# Minibinder design against pyocin activator protein PrtN

The target is pyocin activator protein PrtN from an unclassified Bradyrhizobium, possibly a single domain of it.

Target sequence: MSNPELPDFLKGKIVCSPEDGMRAINAKRTKFYEILNAGELQSYMDGSRRQIVVASLVDYVRRRLDAGKSKAA

Starting binder: SEGDATEGEIEQMARIIKASVRYLAVEQFSSLVSKAKLERAIEEVLEKKLTREEVARVAARPTRRRVERLTMELLGQVERLLAQ

In silico complex, binder last:
Amino acid sequence: MSNPELPDFLKGKIVCSPEDGMRAINAKRTKFYEILNAGELQSYMDGSRRQIVVASLVDYVRRRLDAGKSKAA
Amino acid sequence: SEGDATEGEIEQMARIIKASVRYLAVEQFSSLVSKAKLERAIEEVLEKKLTREEVARVAARPTRRRVERLTMELLGQVERLLAQ
């Protein structure tokens, strides 16, 4: 199975900014940080900069798509 | 400290590198080889070529360049195994 498609500006990237992550999953700032703080995305600090792991954005999108499919009764 | 990553930071960075290699390897190679062959190559590289020392070095100063360089080196090793 192929990875879910991310926007072109993230293809091939390994890490990105929180702002890029917000764009990637179409989440406003408050919601994005709720998702991040719930442990659904991976990030780390590079000095004072938070870097979002692009692979975790892909995994998050996949999990959301799978949850929608499994709703069927 | 700045000079040493904690055990937790090393473990976190290892997870980040492994996830990134798996993501990129699937993206680049999944249409070229069987799923089973790709999975074996990924796991062999991550088991045999990703060392705790290298992860610790990256985790201690995890700049984008360092994370990307280690990830891309491992991805290149996956590619070489698939070509054998």

All structures and binding effects described here were computed, and none is an experimental finding.

## 1. L74K

The L74K swap left the design about as likely to bind, by the model. Neither leucine nor lysine at this helix 4 position kept a steady contact with the target, which probably explains the tolerance. Binder Tyr23 lost its backbone hydrogen bond to target Asn3 and its packing on Val54 at no apparent cost. The starting design remained the baseline.

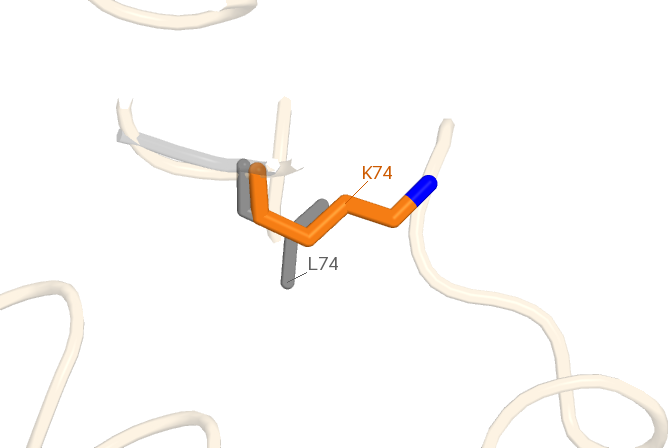
L74K is shown with the old side chain in gray and the new in orange; target residues, blue in these close-ups, are too distant to be drawn here. In every panel, a dashed line is a polar contact in that particular model; a bond that most other predictions lack is treated as absent in the text.

## 2. A19L and S20N

Together, A19L and S20N made predicted binding far less likely, and both were dropped. In helix 1, Ala19 had only grazed target Gln42 and Ala55, while Leu19 packed against Ala55 and Ser56. Ser20 had lightly touched target Ile14, Val53 and Ala55; Asn20 pressed on Ile14, which lost its contact with binder Met72. A larger polar group may have crowded this hydrophobic patch, but the two effects could not be separated.

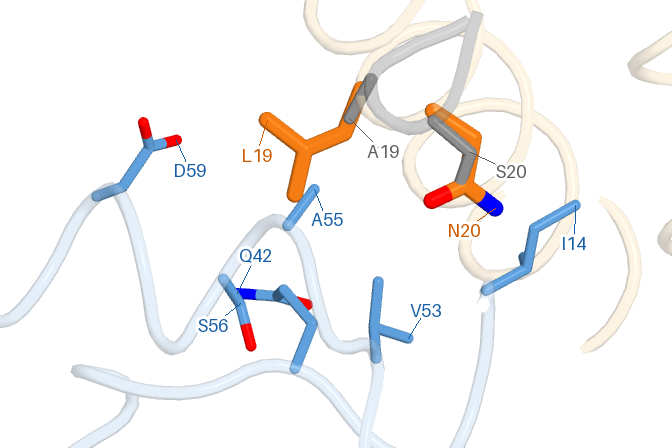
A19L and S20N are shown with target Ile14, Gln42, Val53, Ala55, Ser56 and Asp59.

## 3. V67A

The model saw no real change in the likelihood of binding with V67A, so the baseline stood. Val67 in helix 4 had only brushed target Ile14, Val15 and Tyr44, and alanine still brushed Ile14 and Tyr44. Target Ile14 exchanged binder Met72 for Ser20 as a packing partner. Trimming such a marginal contact seemed to cost little.

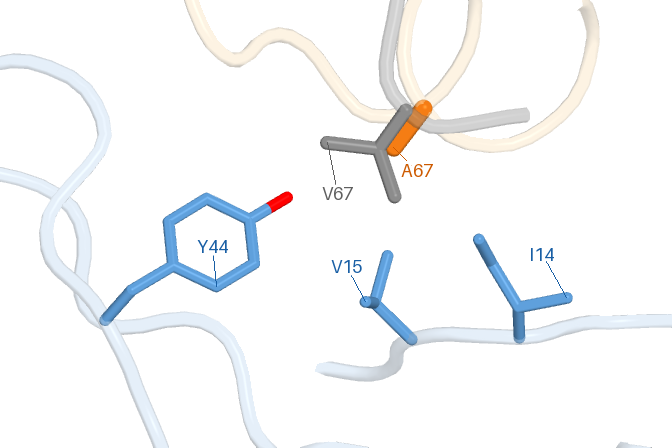
V67A is shown beside target Ile14, Val15 and Tyr44.

## 4. I16K

With I16K, the design was far less likely to bind, by the model, and the swap was discarded. Ile16 in helix 1 had packed on target Tyr44 and Val53. Lysine reached Gln42 and Ser43 as well, but probably put a charge where hydrophobic packing was preferred. Binder Gln12 and Tyr23 lost their hydrogen bonds to target Ser43 and Asn3, respectively, and a new one from the backbone of binder Arg64 to target Asp46 did not compensate.

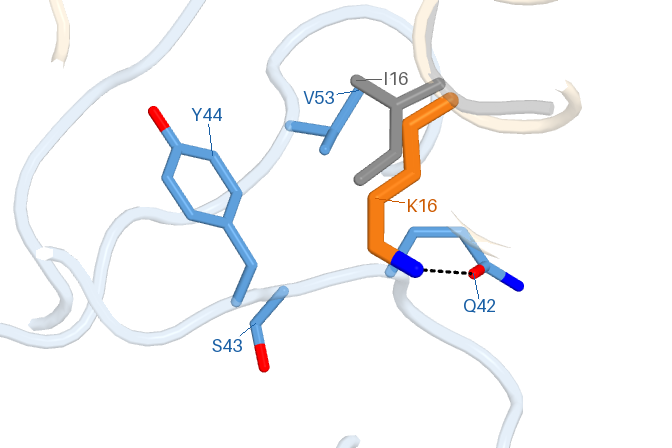
I16K is shown among target Gln42, Ser43, Tyr44 and Val53.

## 5. E27T

E27T left the predicted chance of binding essentially unchanged and was not adopted. Glu27 in helix 1 had skimmed target Asn3, Lys11 and Gly12, whereas threonine formed a hydrogen bond with Asn3. A bond near the target's N-terminus may be worth little if water can satisfy the same groups.

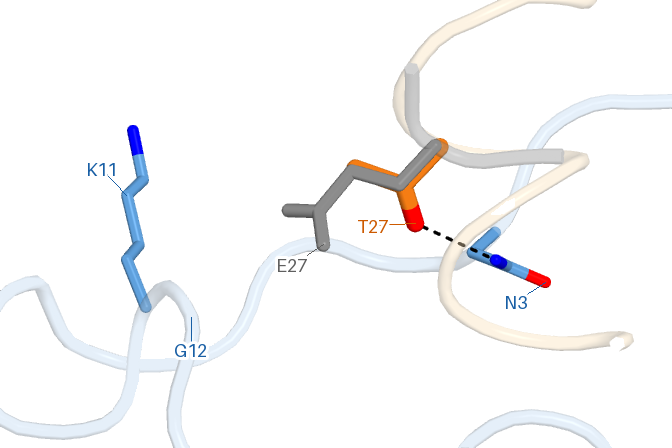
E27T is shown near target Asn3, Lys11 and Gly12.

## 6. P62D

The model rated the P62D design far less likely to bind, and proline stayed. Pro62, in the loop before helix 4, had packed on target Tyr44 and made a backbone hydrogen bond to it. Aspartate kept the packing but lost the bond, while the backbone of binder Arg64 bonded to target Asp46. Losing proline's rigidity, or placing a carboxylate against an aromatic ring, could account for the drop.

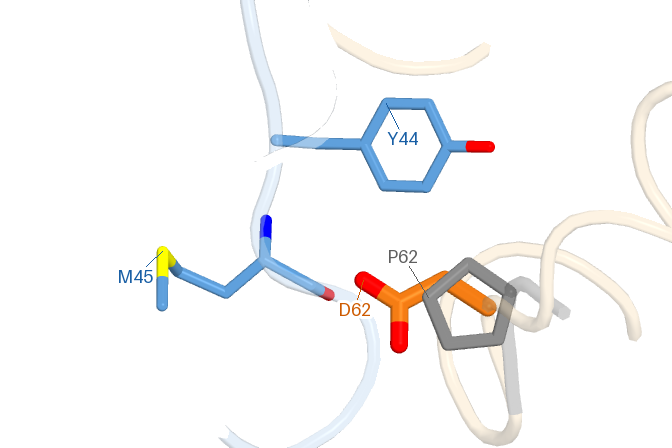
P62D is shown next to target Tyr44 and Met45.

## 7. L24I and R64L

Pairing L24I with R64L made the design less likely to bind, by the model, and neither was kept. Leu24 in helix 1 had packed on target Gly12 and Ile14, but isoleucine held only Ile14, which also lost binder Met72. In helix 4, Leu64 removed arginine's like-charge approach to target Lys13 and formed a backbone hydrogen bond to Asp46, but gave up packing on Val15. Lost packing at either site may have outweighed the electrostatic relief.

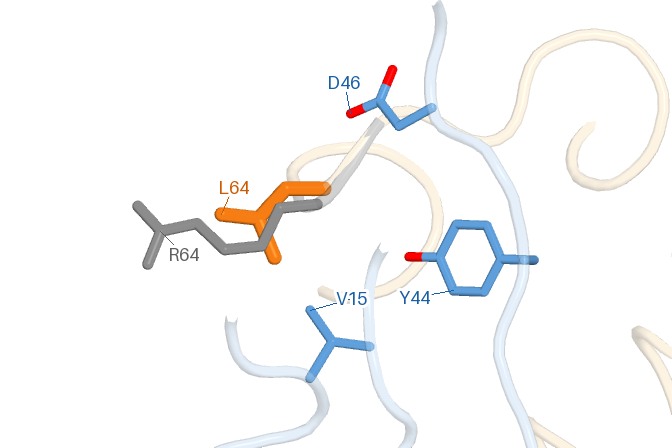
R64L is shown with target Val15, Tyr44 and Asp46.

## 8. R15Y and Y23F

Predicted binding became less likely with R15Y and Y23F, both in helix 1, so the baseline was retained. Tyr15 packed on target Gln42, which arginine had hardly reached. Phe23 kept tyrosine's packing on target Asn3, Ala55 and Val58 and added Leu6, but lost Val54 and the backbone hydrogen bond to Asn3. Those same losses had been harmless in trial 1, so the contacts did not clearly explain the result.

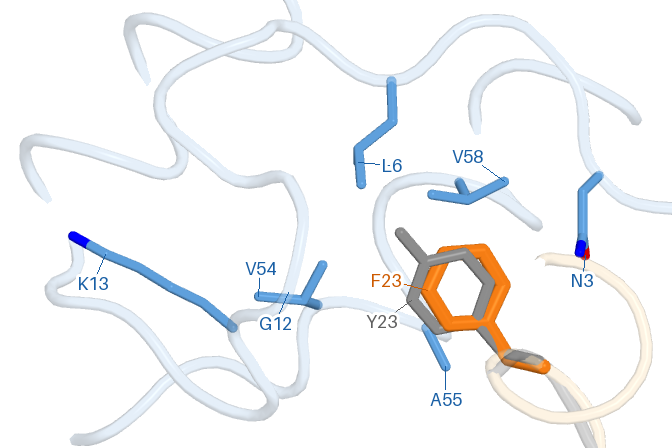
Y23F is shown with target Asn3, Leu6, Gly12, Lys13, Val54, Ala55 and Val58.

## 9. A19I and R64K

A19I with R64K made the design more likely to bind, by the model, and it became the new baseline. Where binder Ala19 had made only glancing contact, isoleucine packed on target Gln42, Val53, Ala55 and Ser56. Binder Lys64 preserved the packing on target Val15 without arginine's close approach to Lys13. Filling space with a branched hydrophobic group and easing charge repulsion were both plausible benefits, though neither swap was tested alone.

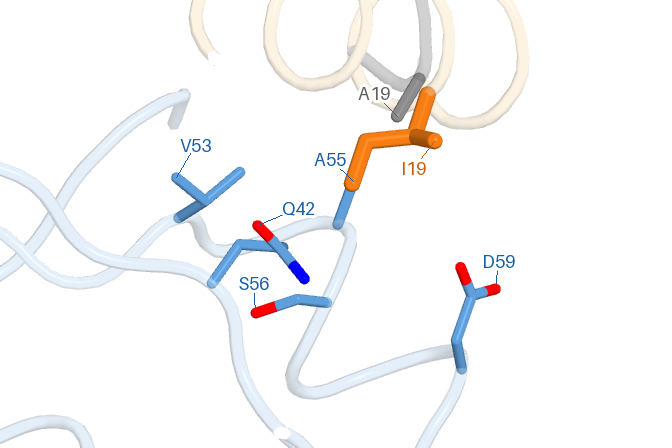
A19I is shown facing target Gln42, Val53, Ala55, Ser56 and Asp59.

## 10. V26E

After V26E, the design was about as likely to bind in the model, and the swap was set aside. Val26 in helix 1 had rested on target Met1, Ser2 and Asn3, while glutamate made no lasting contact. Binder Lys35 also let go of target Met1, and binder Tyr23 lost its Asn3 hydrogen bond and Val54 packing. Contacts with the very tip of the target appeared dispensable.

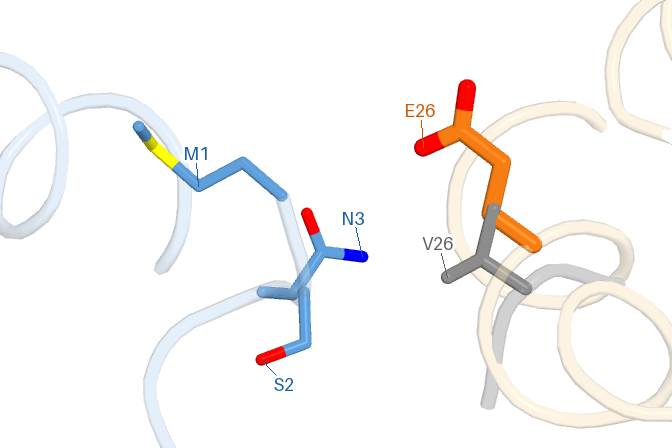
V26E is shown near target Met1, Ser2 and Asn3.

## 11. S20G

S20G left the design far less likely to bind, by the model, so serine stayed. Binder Ser20 had touched target Ile14, Val53 and Ala55 only lightly, and glycine grazed just Ala55. The effect spread along helix 1: Ile19 lost target Val53 and Ser56, and Tyr23 lost Val54. Glycine may have loosened the helix or left a gap that unsettled its neighbors.

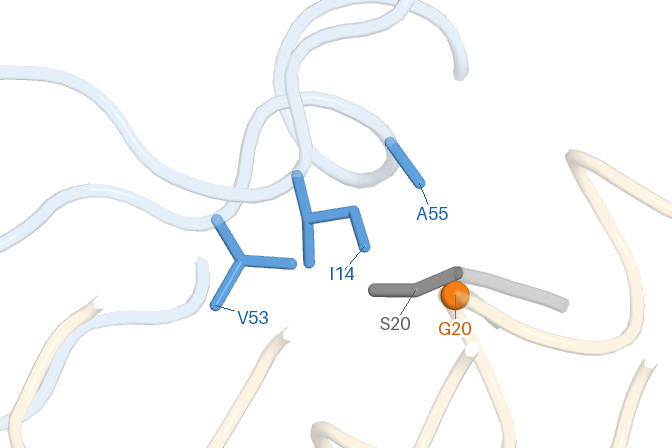
S20G is shown with target Ile14, Val53 and Ala55.

## 12. E27I

The model judged binding less likely with E27I, which was not carried forward. Binder Glu27 had lain loosely against target Asn3, while isoleucine packed on Lys11. Binder Tyr23 lost both its hydrogen bond and its packing with Asn3, and binder Val26 lost target Ser2. Since threonine had been tolerated here, polarity seemed to matter more than charge.

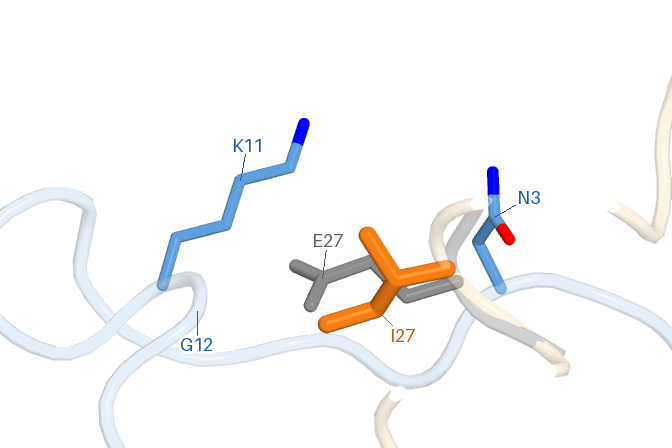
E27I is shown beside target Asn3, Lys11 and Gly12.

## 13. I16M and V26W

The combination of I16M and V26W was less likely to bind, by the model, and the baseline held. Like lysine earlier, binder Met16 added target Gln42 and Ser43 to isoleucine's contacts with Tyr44 and Val53. Binder Trp26 gave up valine's packing on the target's N-terminus and merely brushed Asn3. Binder Tyr23 lost target Asn3 and Val54, although the Lys64 backbone bonded to target Asp46. Either flexible methionine or bulky tryptophan could have been the poorer fit.

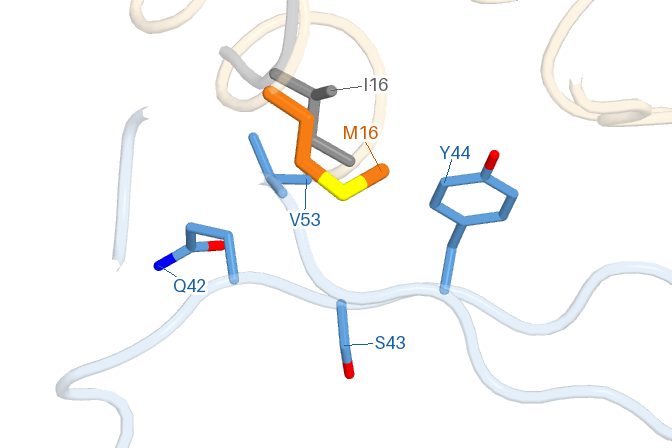
I16M is shown among target Gln42, Ser43, Tyr44 and Val53.

## 14. Q12P and L24G

Q12P and L24G together lowered the modelled likelihood of binding, and both were rejected. Binder Pro12 lost glutamine's hydrogen bond to the backbone of target Ser43, and binder Gly24 lost leucine's packing on target Gly12 and Ile14. Contacts with target Met1, Ser2 and Val54 also fell away. Proline and glycine both tend to destabilize helices, so either swap may have harmed helix 1 as well as the interface.

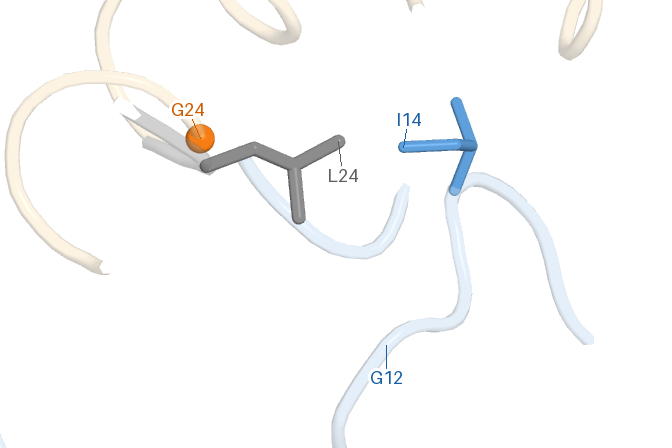
L24G is shown opposite target Gly12 and Ile14.

## 15. Q12H

With Q12H alone, the design was more likely to bind, by the model, and it became the baseline. Histidine kept the hydrogen bond that binder Gln12 had made to the backbone of target Ser43, and its more rigid ring may have presented the donor better. Binder Lys64 also gained a backbone hydrogen bond to target Asp46, but that bond had appeared in poorer designs too and was not a sufficient explanation.

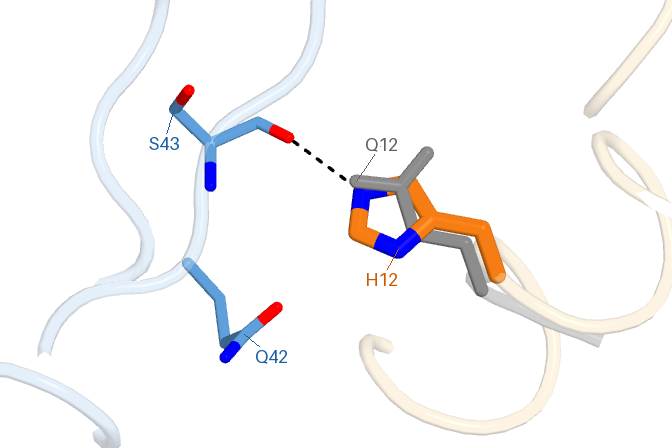
Q12H is shown next to target Gln42 and Ser43.

## 16. I19V and K64A

Binding was predicted to be less likely with I19V and K64A, and neither was kept. Binder Ile19 had packed on target Val53, Ala55 and Ser56, whereas valine only grazed the first two. Binder Ala64 lost lysine's packing on target Val15 and the backbone bond to Asp46. Binder Pro62 gained contacts with target Tyr44 and Asp46, but Tyr23, Leu24 and Glu27 lost contacts with the target's Asn3 and Gly12. One or both of the shorter side chains probably left space unfilled.

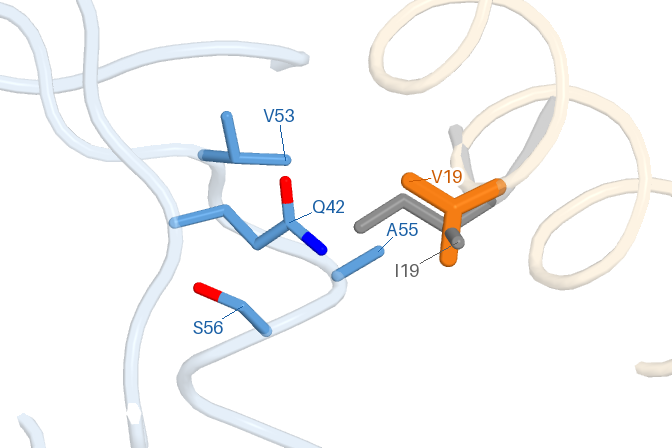
I19V is shown with target Gln42, Val53, Ala55 and Ser56.

## The final design

The best design came from trial 15 and carried Q12H, A19I and R64K. By the model, it was far more likely to bind than the starting design, and its interface was predicted with confidence.

Final binder: SEGDATEGEIEHMARIIKISVRYLAVEQFSSLVSKAKLERAIEEVLEKKLTREEVARVAARPTKRRVERLTMELLGQVERLLAQ

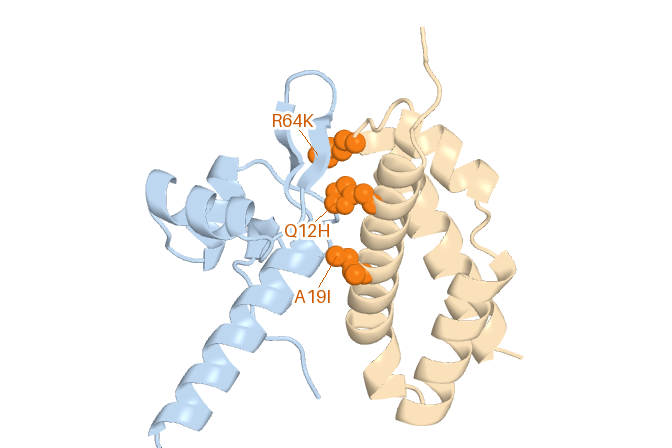
The final complex is shown with the target in pale blue, the binder in pale orange and the side chains that differ from the start as orange spheres.

## What the predictions favor for this target

The predictions favored a largely hydrophobic face on binder helix 1. Met13 and Ile16 covered target Tyr44, Ile16 and Ile19 met Val53, Tyr23 lay across Asn3, Val54, Ala55 and Val58, and Leu24 covered Gly12 and Ile14. The evidence for Ile19, Tyr23 and Leu24 came only from paired swaps, and Met13 was never varied. The favored polar residues were histidine at position 12, bonding to the target's Ser43 backbone, a small serine at 20, and glutamate or threonine at 27.

Beyond helix 1, the model preferred Pro62 against target Tyr44 and, less certainly, Lys64 against Val15. Binder Glu68, Thr71 and Met72 packed on target Ile14 but went untested, while positions 26, 67 and 74 each tolerated a swap.

The clearest predicted liabilities were lysine at binder position 16, glycine at 20 and aspartate at 62, followed by isoleucine at 27. Proline or glycine elsewhere in helix 1 also warranted caution. Additional contacts alone did not reliably make predicted binding more likely.